# Fitting a nanobody to glutaredoxin

The patch of glutaredoxin that this nanobody covers is built mostly from helices and loops. It mixes prolines, a tyrosine and other nonpolar side chains with two arginines, an aspartate and a stretch of exposed backbone.

Target sequence: MAHVKVYTTPICPYCMQAKTLLKNKGADFEEIGMHDLSPADRQALMQKTNNYRTVPQIFIGDTFVGGFDQLAALEREGKLDAMLAQ

Starting nanobody: EVQLLESGGGEVQPGGSLRLSCAASGFTDITWEMSWYRQAPGKQREWVSVISRTGKIWYAESVKGRFTISRDNAKNTLYLQMSSLRAEDTAVYYCVREVVKEIGREVELVDYWGQGTLVTVKP

The predicted pose of the binder on its target:
């Protein structure tokens, strides 16, 4: 199973929905609070995401998927299970 | 209208000290992070120190042990105590406040920047 990272903030409805979807798929995921990132890690994240400014920010393995809307679209298109399987 | 006003810059001899202040006004959104950045002539802007909403603090390696970030929430003011100043610390110093904006169901992190205050460490 691919390792999933979900970058979140407190009080984030779409972060909650993303985690629920991933839990329902049985995904191996890690929640990372944006407030826990060092400035260097924050800069690295911004480079990887091309300055994506909203949360959640979701990675499946090394692939940046986007936020909740993008994750949900992958599920609707039937692509999410394959990405999670590696 | 949000505003960040830096003060406390000036000229100082090597080894000297300065205290920068950044007074904030007009912010109604939740503050996520407060920080100091600097830009030396001809160089890219770089982070200096960050204090998170939970009070976690980071320093750039080049200033660690010499600079201290702090805040006074009652005065809505961010500080940078600079000690043992060196020529390479010469730069315009910027106060930055990152806030959480809730727009419908979306959550966005937005930066506000002050105008900057010049610190010159004489050769």
């Amino acid at each position: 199973m691919a390792h999933v990272k979900v970058y979140t903030t407190p009080i984030c409805p779409y972060c909650m929905q993303a985690k629920t979807l991933l839990k329902n798929k049985g995904a191996d995921f890690e929640e990372i609070g944006m407030h826990d990132l060092s400035p260097a890690d924050r800069q690295a994240l911004m480079q990887k995401t091309n300055n994506y400014r909203t949360v959640p920010q979701i990675f499946i393995g090394d692939t940046f998927v986007g936020g909740f809307d993008q994750l949900a679209a992958l599920e609707r298109e039937g692509k999410l299970d394959a990405m999670l399987a590696q | 209208e949000v505003q960040l006003l830096e003060s406390g810059g000036g000229e100082v001899q090597p080894g000297g000290s300065l205290r920068l202040s950044c007074a904030a006004s007009g912010f109604t959104d939740i503050t996520w992070e407060m920080s100091w950045y600097r830009q030396a002539p001809g160089k890219q802007r770089e982070w200096v120190s960050v204090i998170s909403r939970t009070g976690k603090i980071w320093y750039a390696e080049s200033v660690k042990g010499r600079f201290t970030i702090s805040r006074d929430n009652a005065k809505n003011t961010l500080y940078l105590q600079m000690s043992s100043l060196r020529a390479e610390d010469t730069a315009v110093y910027y106060c930055v406040r990152e806030v959480v904006k809730e727009i419908g169901r979306e959550v966005e992190l937005v930066d506000y920047w002050g105008q900057g205050t010049l610190v010159t460490v004489k050769p």

Numbering is sequential along each chain and follows no antibody scheme. At the start, the nanobody's first binding loop, CDR1, rests on target T9, P10 and H35. CDR2 covers target L37 to P39, while CDR3 reaches target C12, Y14, R42 and the loop from R53 to V55.

Every structure and outcome here is computed rather than measured, by comparing modelled interfaces. Each mutant is built on the best design so far and ranked against it, and only improvements are carried forward.

## 1. Position 58 in CDR2

Does W to Y at position 58 help or hurt binding?

Result: It hurts, by prediction. The tryptophan lies across target L37, S38 and P39. With tyrosine, the nanobody cannot be placed reliably, so there are no new contacts to explain the drop.

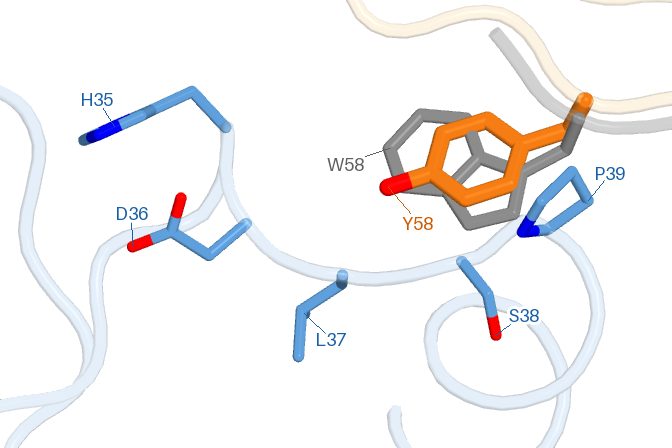
W to Y at position 58 beside target H35 to P39, with the old side chain grey, the new one orange and the target's residues blue. The close-ups each come from a single predicted structure, whose polar contacts are dashed; a bond that most other predictions lack is treated as absent in the text.

## 2. Position 110 in CDR3

Would you expect V to I at position 110 to loosen the nanobody's hold?

Result: No, the predicted hold is about the same. Both side chains only graze target R53, so the extra carbon probably has little to press against.

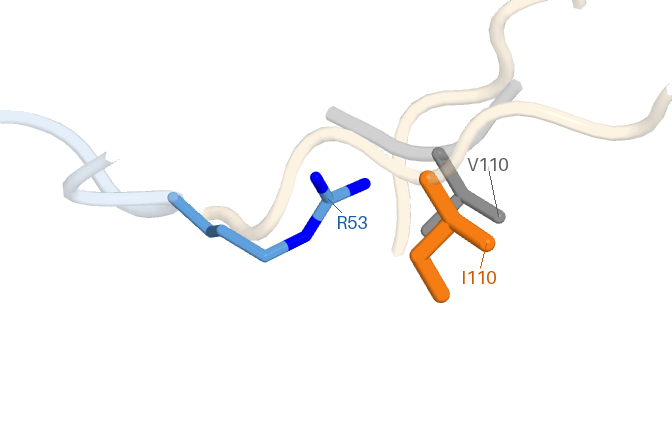
V to I at position 110, near target R53.

## 3. Position 108 in CDR3

Is E to I at position 108 a good or bad idea for binding?

Result: A good idea, as predicted affinity rises, and the replacement is kept. Both residues sit against target R53 and T54, so the contacts don't explain the gain. Isoleucine's branched side chain may help hold this part of the loop extended.

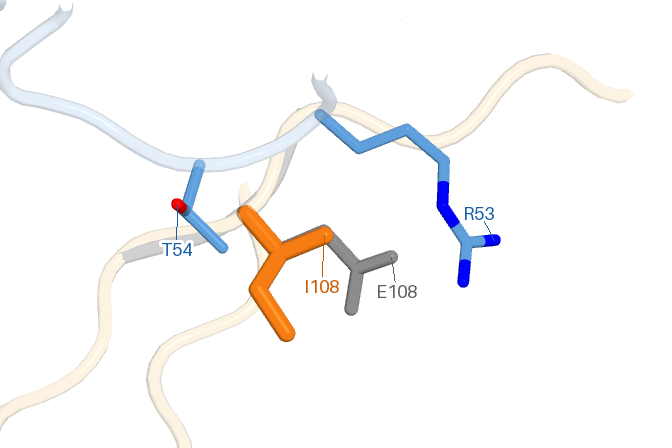
E to I at position 108, with target R53 and T54.

## 4. Position 105 in CDR3

Does R to L at position 105 favour binding or disfavour it?

Result: It favours predicted binding, and this mutant becomes the best design so far. Arginine touches target Y14, whereas leucine meets both P13 and Y14. Those two rings plausibly suit an uncharged, hydrophobic partner.

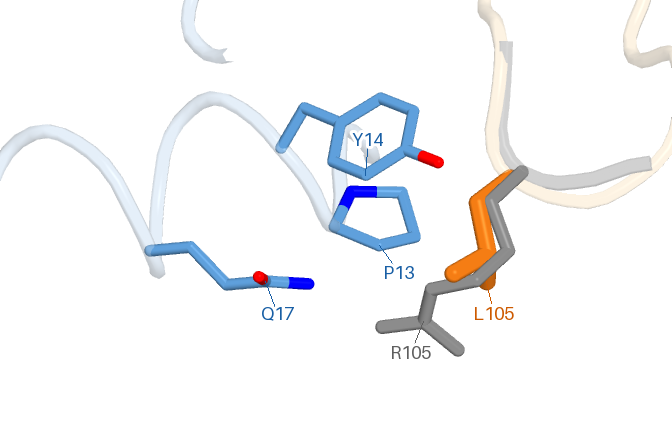
R to L at position 105, with target P13, Y14 and Q17.

## 5. Position 32 in CDR1

Does W to L at position 32 impair binding?

Result: No, modelled binding improves, and leucine is carried forward. It keeps tryptophan's contacts with target T9 and H35 but gives up P10 and M34.

Elsewhere, binder I30 now meets target I11, binder S52 meets target H35, and binder E33 forms a salt bridge with target R42. Binder I108 leaves target R53 and T54. The smaller side chain may let the whole nanobody settle differently.

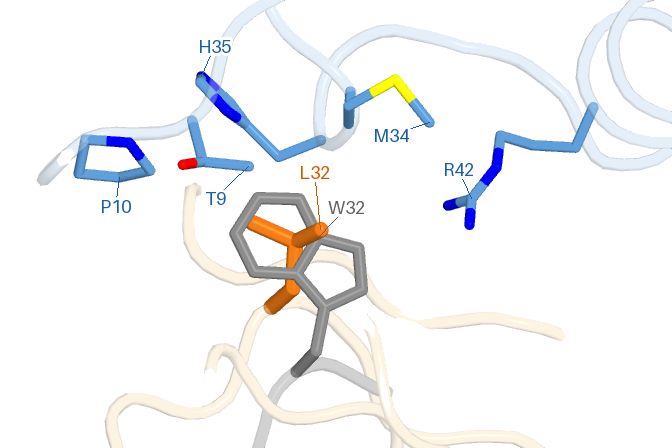
W to L at position 32, with target T9, P10, M34, H35 and R42.

## 6. Position 109 in CDR3

Does L to V at position 109 help or hurt?

Result: It hurts predicted binding. The backbone hydrogen bonds to target R53 survive, but binder E98 loses its salt bridge to that arginine. Binder L32 and S52 also leave target H35, although L32 picks up target P10. The shorter, differently branched valine seems to shift how the nanobody sits.

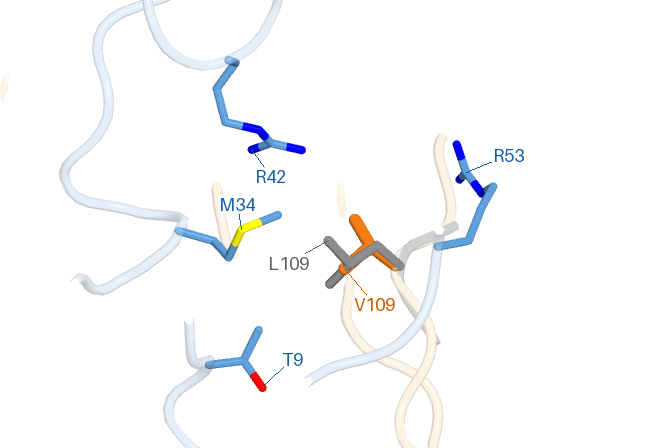
L to V at position 109, with target T9, M34, R42 and R53.

## 7. Position 52 in CDR2

Would you expect S to A at position 52 to weaken the grip?

Result: No, the computed grip is essentially unchanged. Serine rests against target H35, which alanine only brushes, and binder T54 loses touch with the same histidine. These contacts appear to matter little.

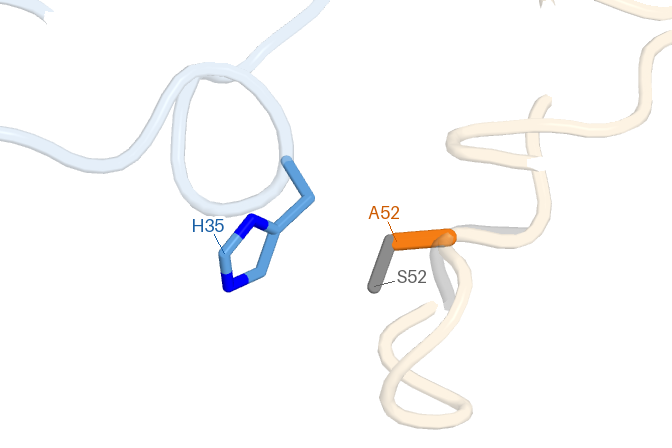
S to A at position 52, beside target H35.

## 8. Position 110 revisited

With three replacements now in place, is V to I at position 110 a good or bad idea?

Result: Neither, really, since predicted binding holds steady. As before, both residues stay at the fringe of the interface, scarcely reaching target R53.

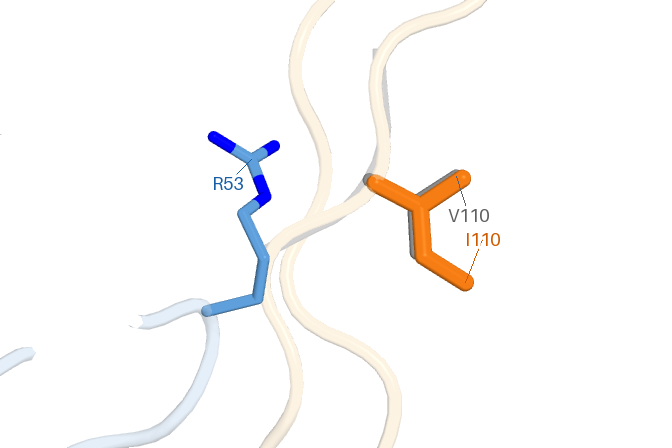
V to I at position 110, beside target R53.

## 9. Position 56 in CDR2

Does K to R at position 56 favour or disfavour binding?

Result: Neither, the prediction suggests. Both residues form a salt bridge with target D36. Arginine trades lysine's packing there for a hydrogen bond to the aspartate's backbone, while binder T54 slips off target H35. The shared positive charge may be why they perform alike.

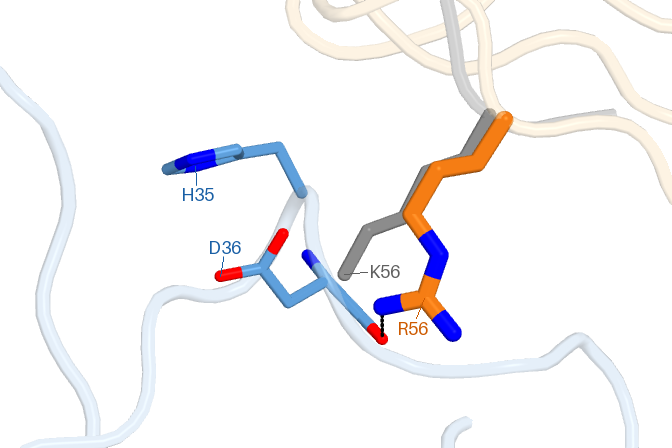
K to R at position 56, with target H35 and D36.

## 10. Position 30 in CDR1

Does I to P at position 30 impair binding?

Result: No, predicted binding is left intact. Isoleucine leans on target I11, while proline finds no stable partner. Binder E33 also loses its bridge to target R42, and binder S52 and T54 leave target H35. The contacts don't explain why this costs so little.

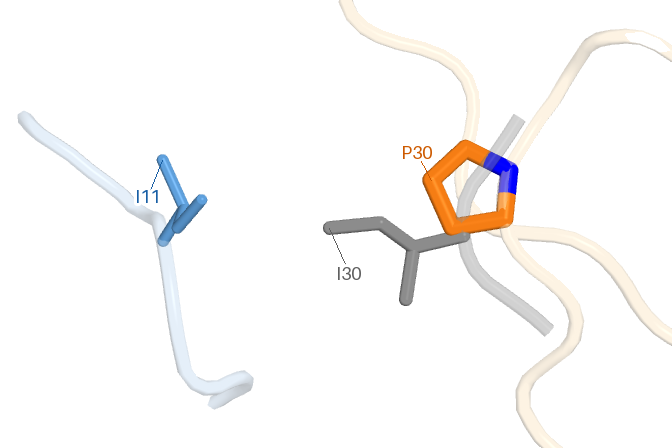
I to P at position 30, beside target I11.

## 11. Positions 100 and 102 in CDR3

Do V to A at position 100 and E to L at position 102 together help or hurt?

Result: They help predicted binding, and both are kept. Alanine retains valine's contact with target T9, while position 102 moves from target I11 to P13. Binder L32 and S52 lose target H35, and binder E33 loses its bridge to target R42. Leucine against proline is a plausible hydrophobic match, but neither replacement is tested alone, so the credit belongs to the pair.

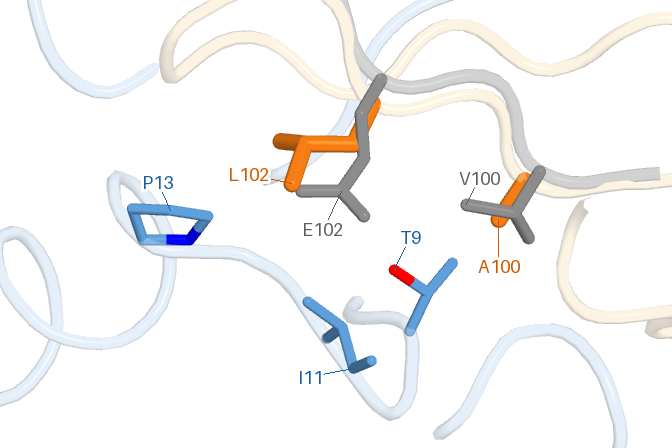
V to A at position 100 and E to L at position 102, with target T9, I11 and P13.

## 12. Position 105 revisited

Would you expect L to Y at position 105 to loosen the hold?

Result: No, the modelled hold is much the same. Tyrosine covers target P13 and Y14 just as leucine does, suggesting that either an aromatic or an aliphatic surface serves here.

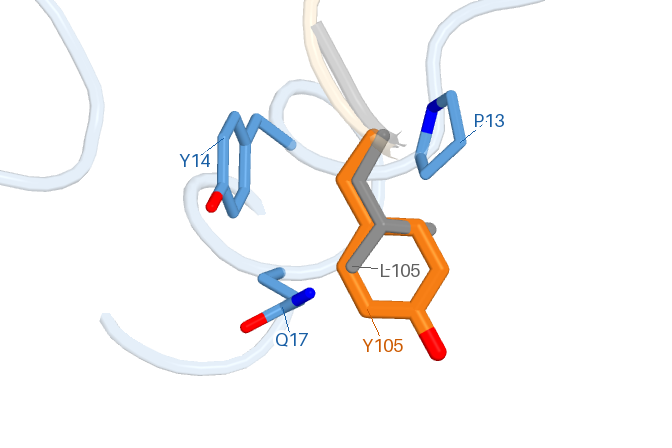
L to Y at position 105, with target P13, Y14 and Q17.

## 13. Position 107 in CDR3

V to S at position 107: good idea or bad?

Result: Neither, as computed affinity stays about level. Serine loses valine's packing against target C12 and V55 but keeps the hydrogen bond between its backbone and that of V55. That bond, which needs no particular side chain, may be the more important contact.

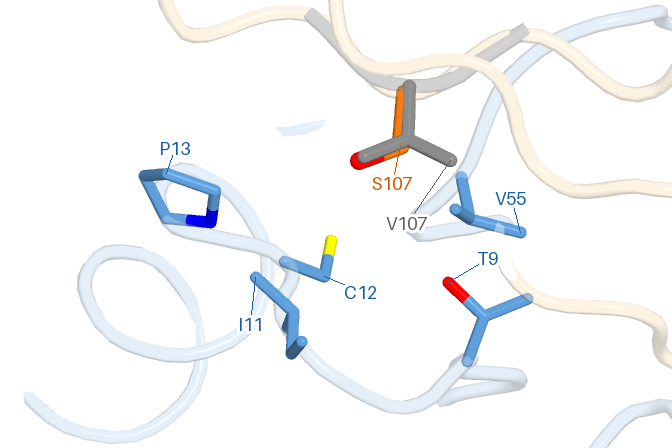
V to S at position 107, with target residues including C12 and V55.

## 14. Positions 58 and 98 in CDR2 and CDR3

Do W to V at position 58 and E to Y at position 98 favour binding or disfavour it?

Result: Together they disfavour predicted binding. Valine keeps target P39 but loses L37 and S38. Tyrosine lies against target R42, yet cannot reproduce glutamate's salt bridges to target R42 and R53. Binder L32 regains target H35 and binder E33 bridges to target R42, apparently without making up the loss. This mutant alone cannot separate the two replacements.

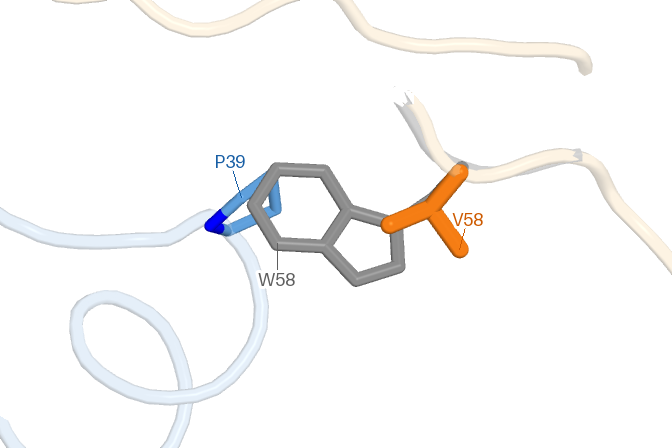
W to V at position 58 beside target P39, with the old binder laid onto the new pose.

## 15. Position 58 alone

Does W to V at position 58 impair binding by itself?

Result: No, predicted binding is about the same. Valine again reaches only target P39. Binder I30 moves from target I11 to H35, binder L32 moves from target T9 to H35, binder E33 meets target R42, and binder W47 leaves target P39.

This points to the loss of E98 and its salt bridges as the likely problem in mutant 14, though that replacement is not tested alone. It also suggests that smaller size does not account for tyrosine's result in mutant 1.

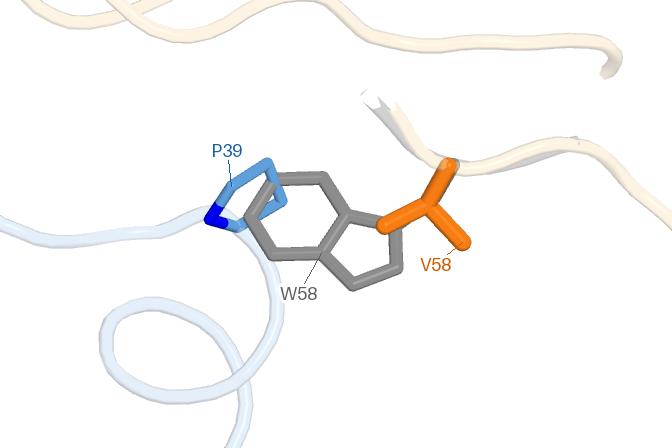
W to V at position 58 near target P39, with the old binder superimposed on the new pose.

## 16. Positions 105 and 109 in CDR3

Would you expect L to H at position 105 and L to F at position 109 to loosen the hold?

Result: Yes, the predicted hold loosens greatly. Histidine keeps target Y14 but loses P13. Phenylalanine touches target T9, M34 and T54 as well as R53 and V55, yet leucine's backbone hydrogen bonds to target R53 disappear.

Binder V107 swaps its backbone bond with target V55 for one to target T54, binder E106 leaves that threonine, and binder D111 loses its salt bridge to target R53. The bulky ring may push the loop out of line, although histidine could share the blame.

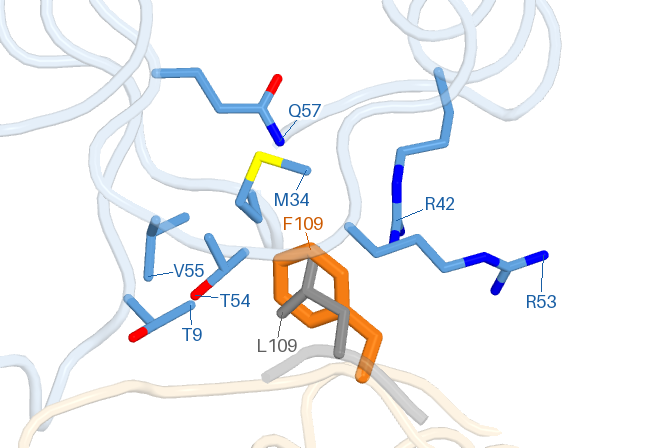
L to F at position 109, with target residues including T9, M34, R53, T54 and V55.

## 17. Position 100 revisited

Is A to T at position 100 a good or bad idea?

Result: Neither, with predicted binding holding steady. Threonine contacts target T9 as alanine does, while the binder's own R53 loses touch with target H35. There seems to be room for a slightly larger, more polar residue.

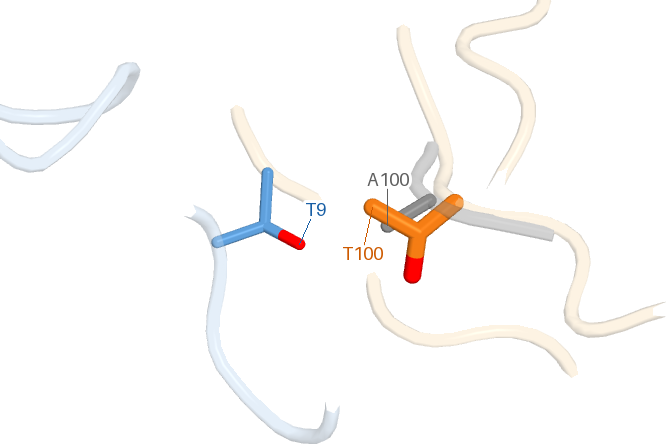
A to T at position 100, beside target T9.

## 18. Position 109 revisited

Does L to Y at position 109 favour binding or disfavour it?

Result: It strongly disfavours predicted binding. Tyrosine lies against target M34 and R53 and hydrogen bonds to target Q57 and the backbone of target Y52, while binder E33 gains a bridge to target R42. However, leucine's backbone bonds to target R53 and its packing against V55 are gone. As with phenylalanine, a ring appears to gain side-chain contacts at the expense of backbone pairing.

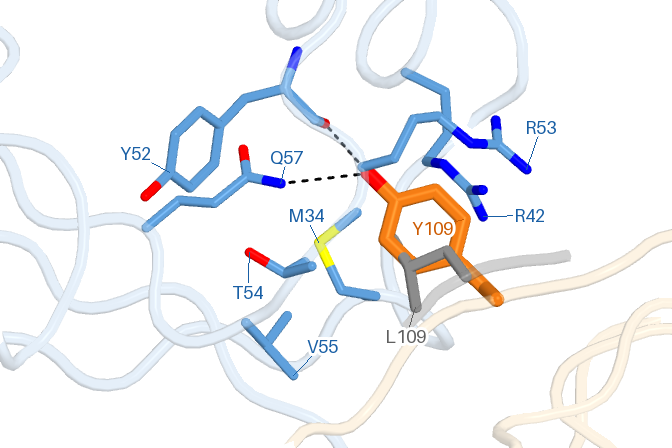
L to Y at position 109, with target residues including M34, Y52, R53, V55 and Q57.

## What this target wants from a binder

The best design overall is mutant 11, which has a confidently modelled interface and is predicted to bind far better than the start. It carries W to L at position 32, V to A at 100, E to L at 102, R to L at 105 and E to I at 108.

Final nanobody: EVQLLESGGGEVQPGGSLRLSCAASGFTDITLEMSWYRQAPGKQREWVSVISRTGKIWYAESVKGRFTISRDNAKNTLYLQMSSLRAEDTAVYYCVREVAKLIGLEVILVDYWGQGTLVTVKP

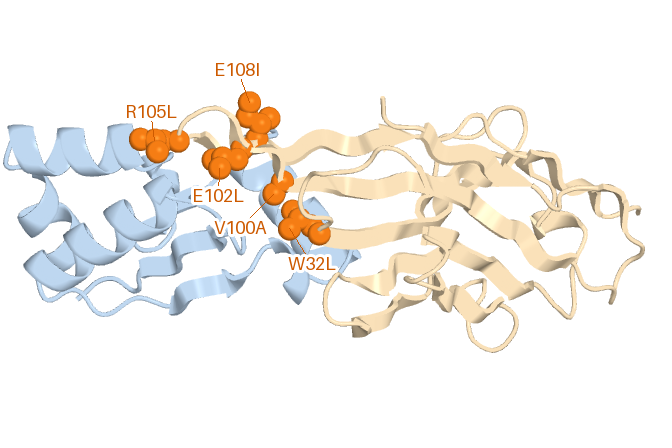
The final complex, with the target pale blue, the binder pale orange and the side chains that differ from the start as orange spheres.

Above all, the predictions favour a CDR3 that pairs with the target's exposed backbone, binder 107 with target V55 and binder 109 with target R53. Position 107 accepts valine or serine, but 109 does best with leucine. Acidic residues suit the nearby target arginines, with binder E98 bridging to R42 and R53, and binder D111 to R53.

They also favour hydrophobic cover for target P13 and Y14: leucine or tyrosine at binder 105, and leucine at 102 in combination with a small residue at 100. Leucine outranks tryptophan at 32, and isoleucine outranks glutamate at 108, although it ends up without a steady target contact.

Binder positions 30, 52, 56 and 110 tolerate the replacements tried, and 58 accepts tryptophan or valine. The changes to avoid, on these predictions, are tyrosine at 58, probably the loss of the acid at 98, valine at 109 and, most of all, an aromatic ring at 109.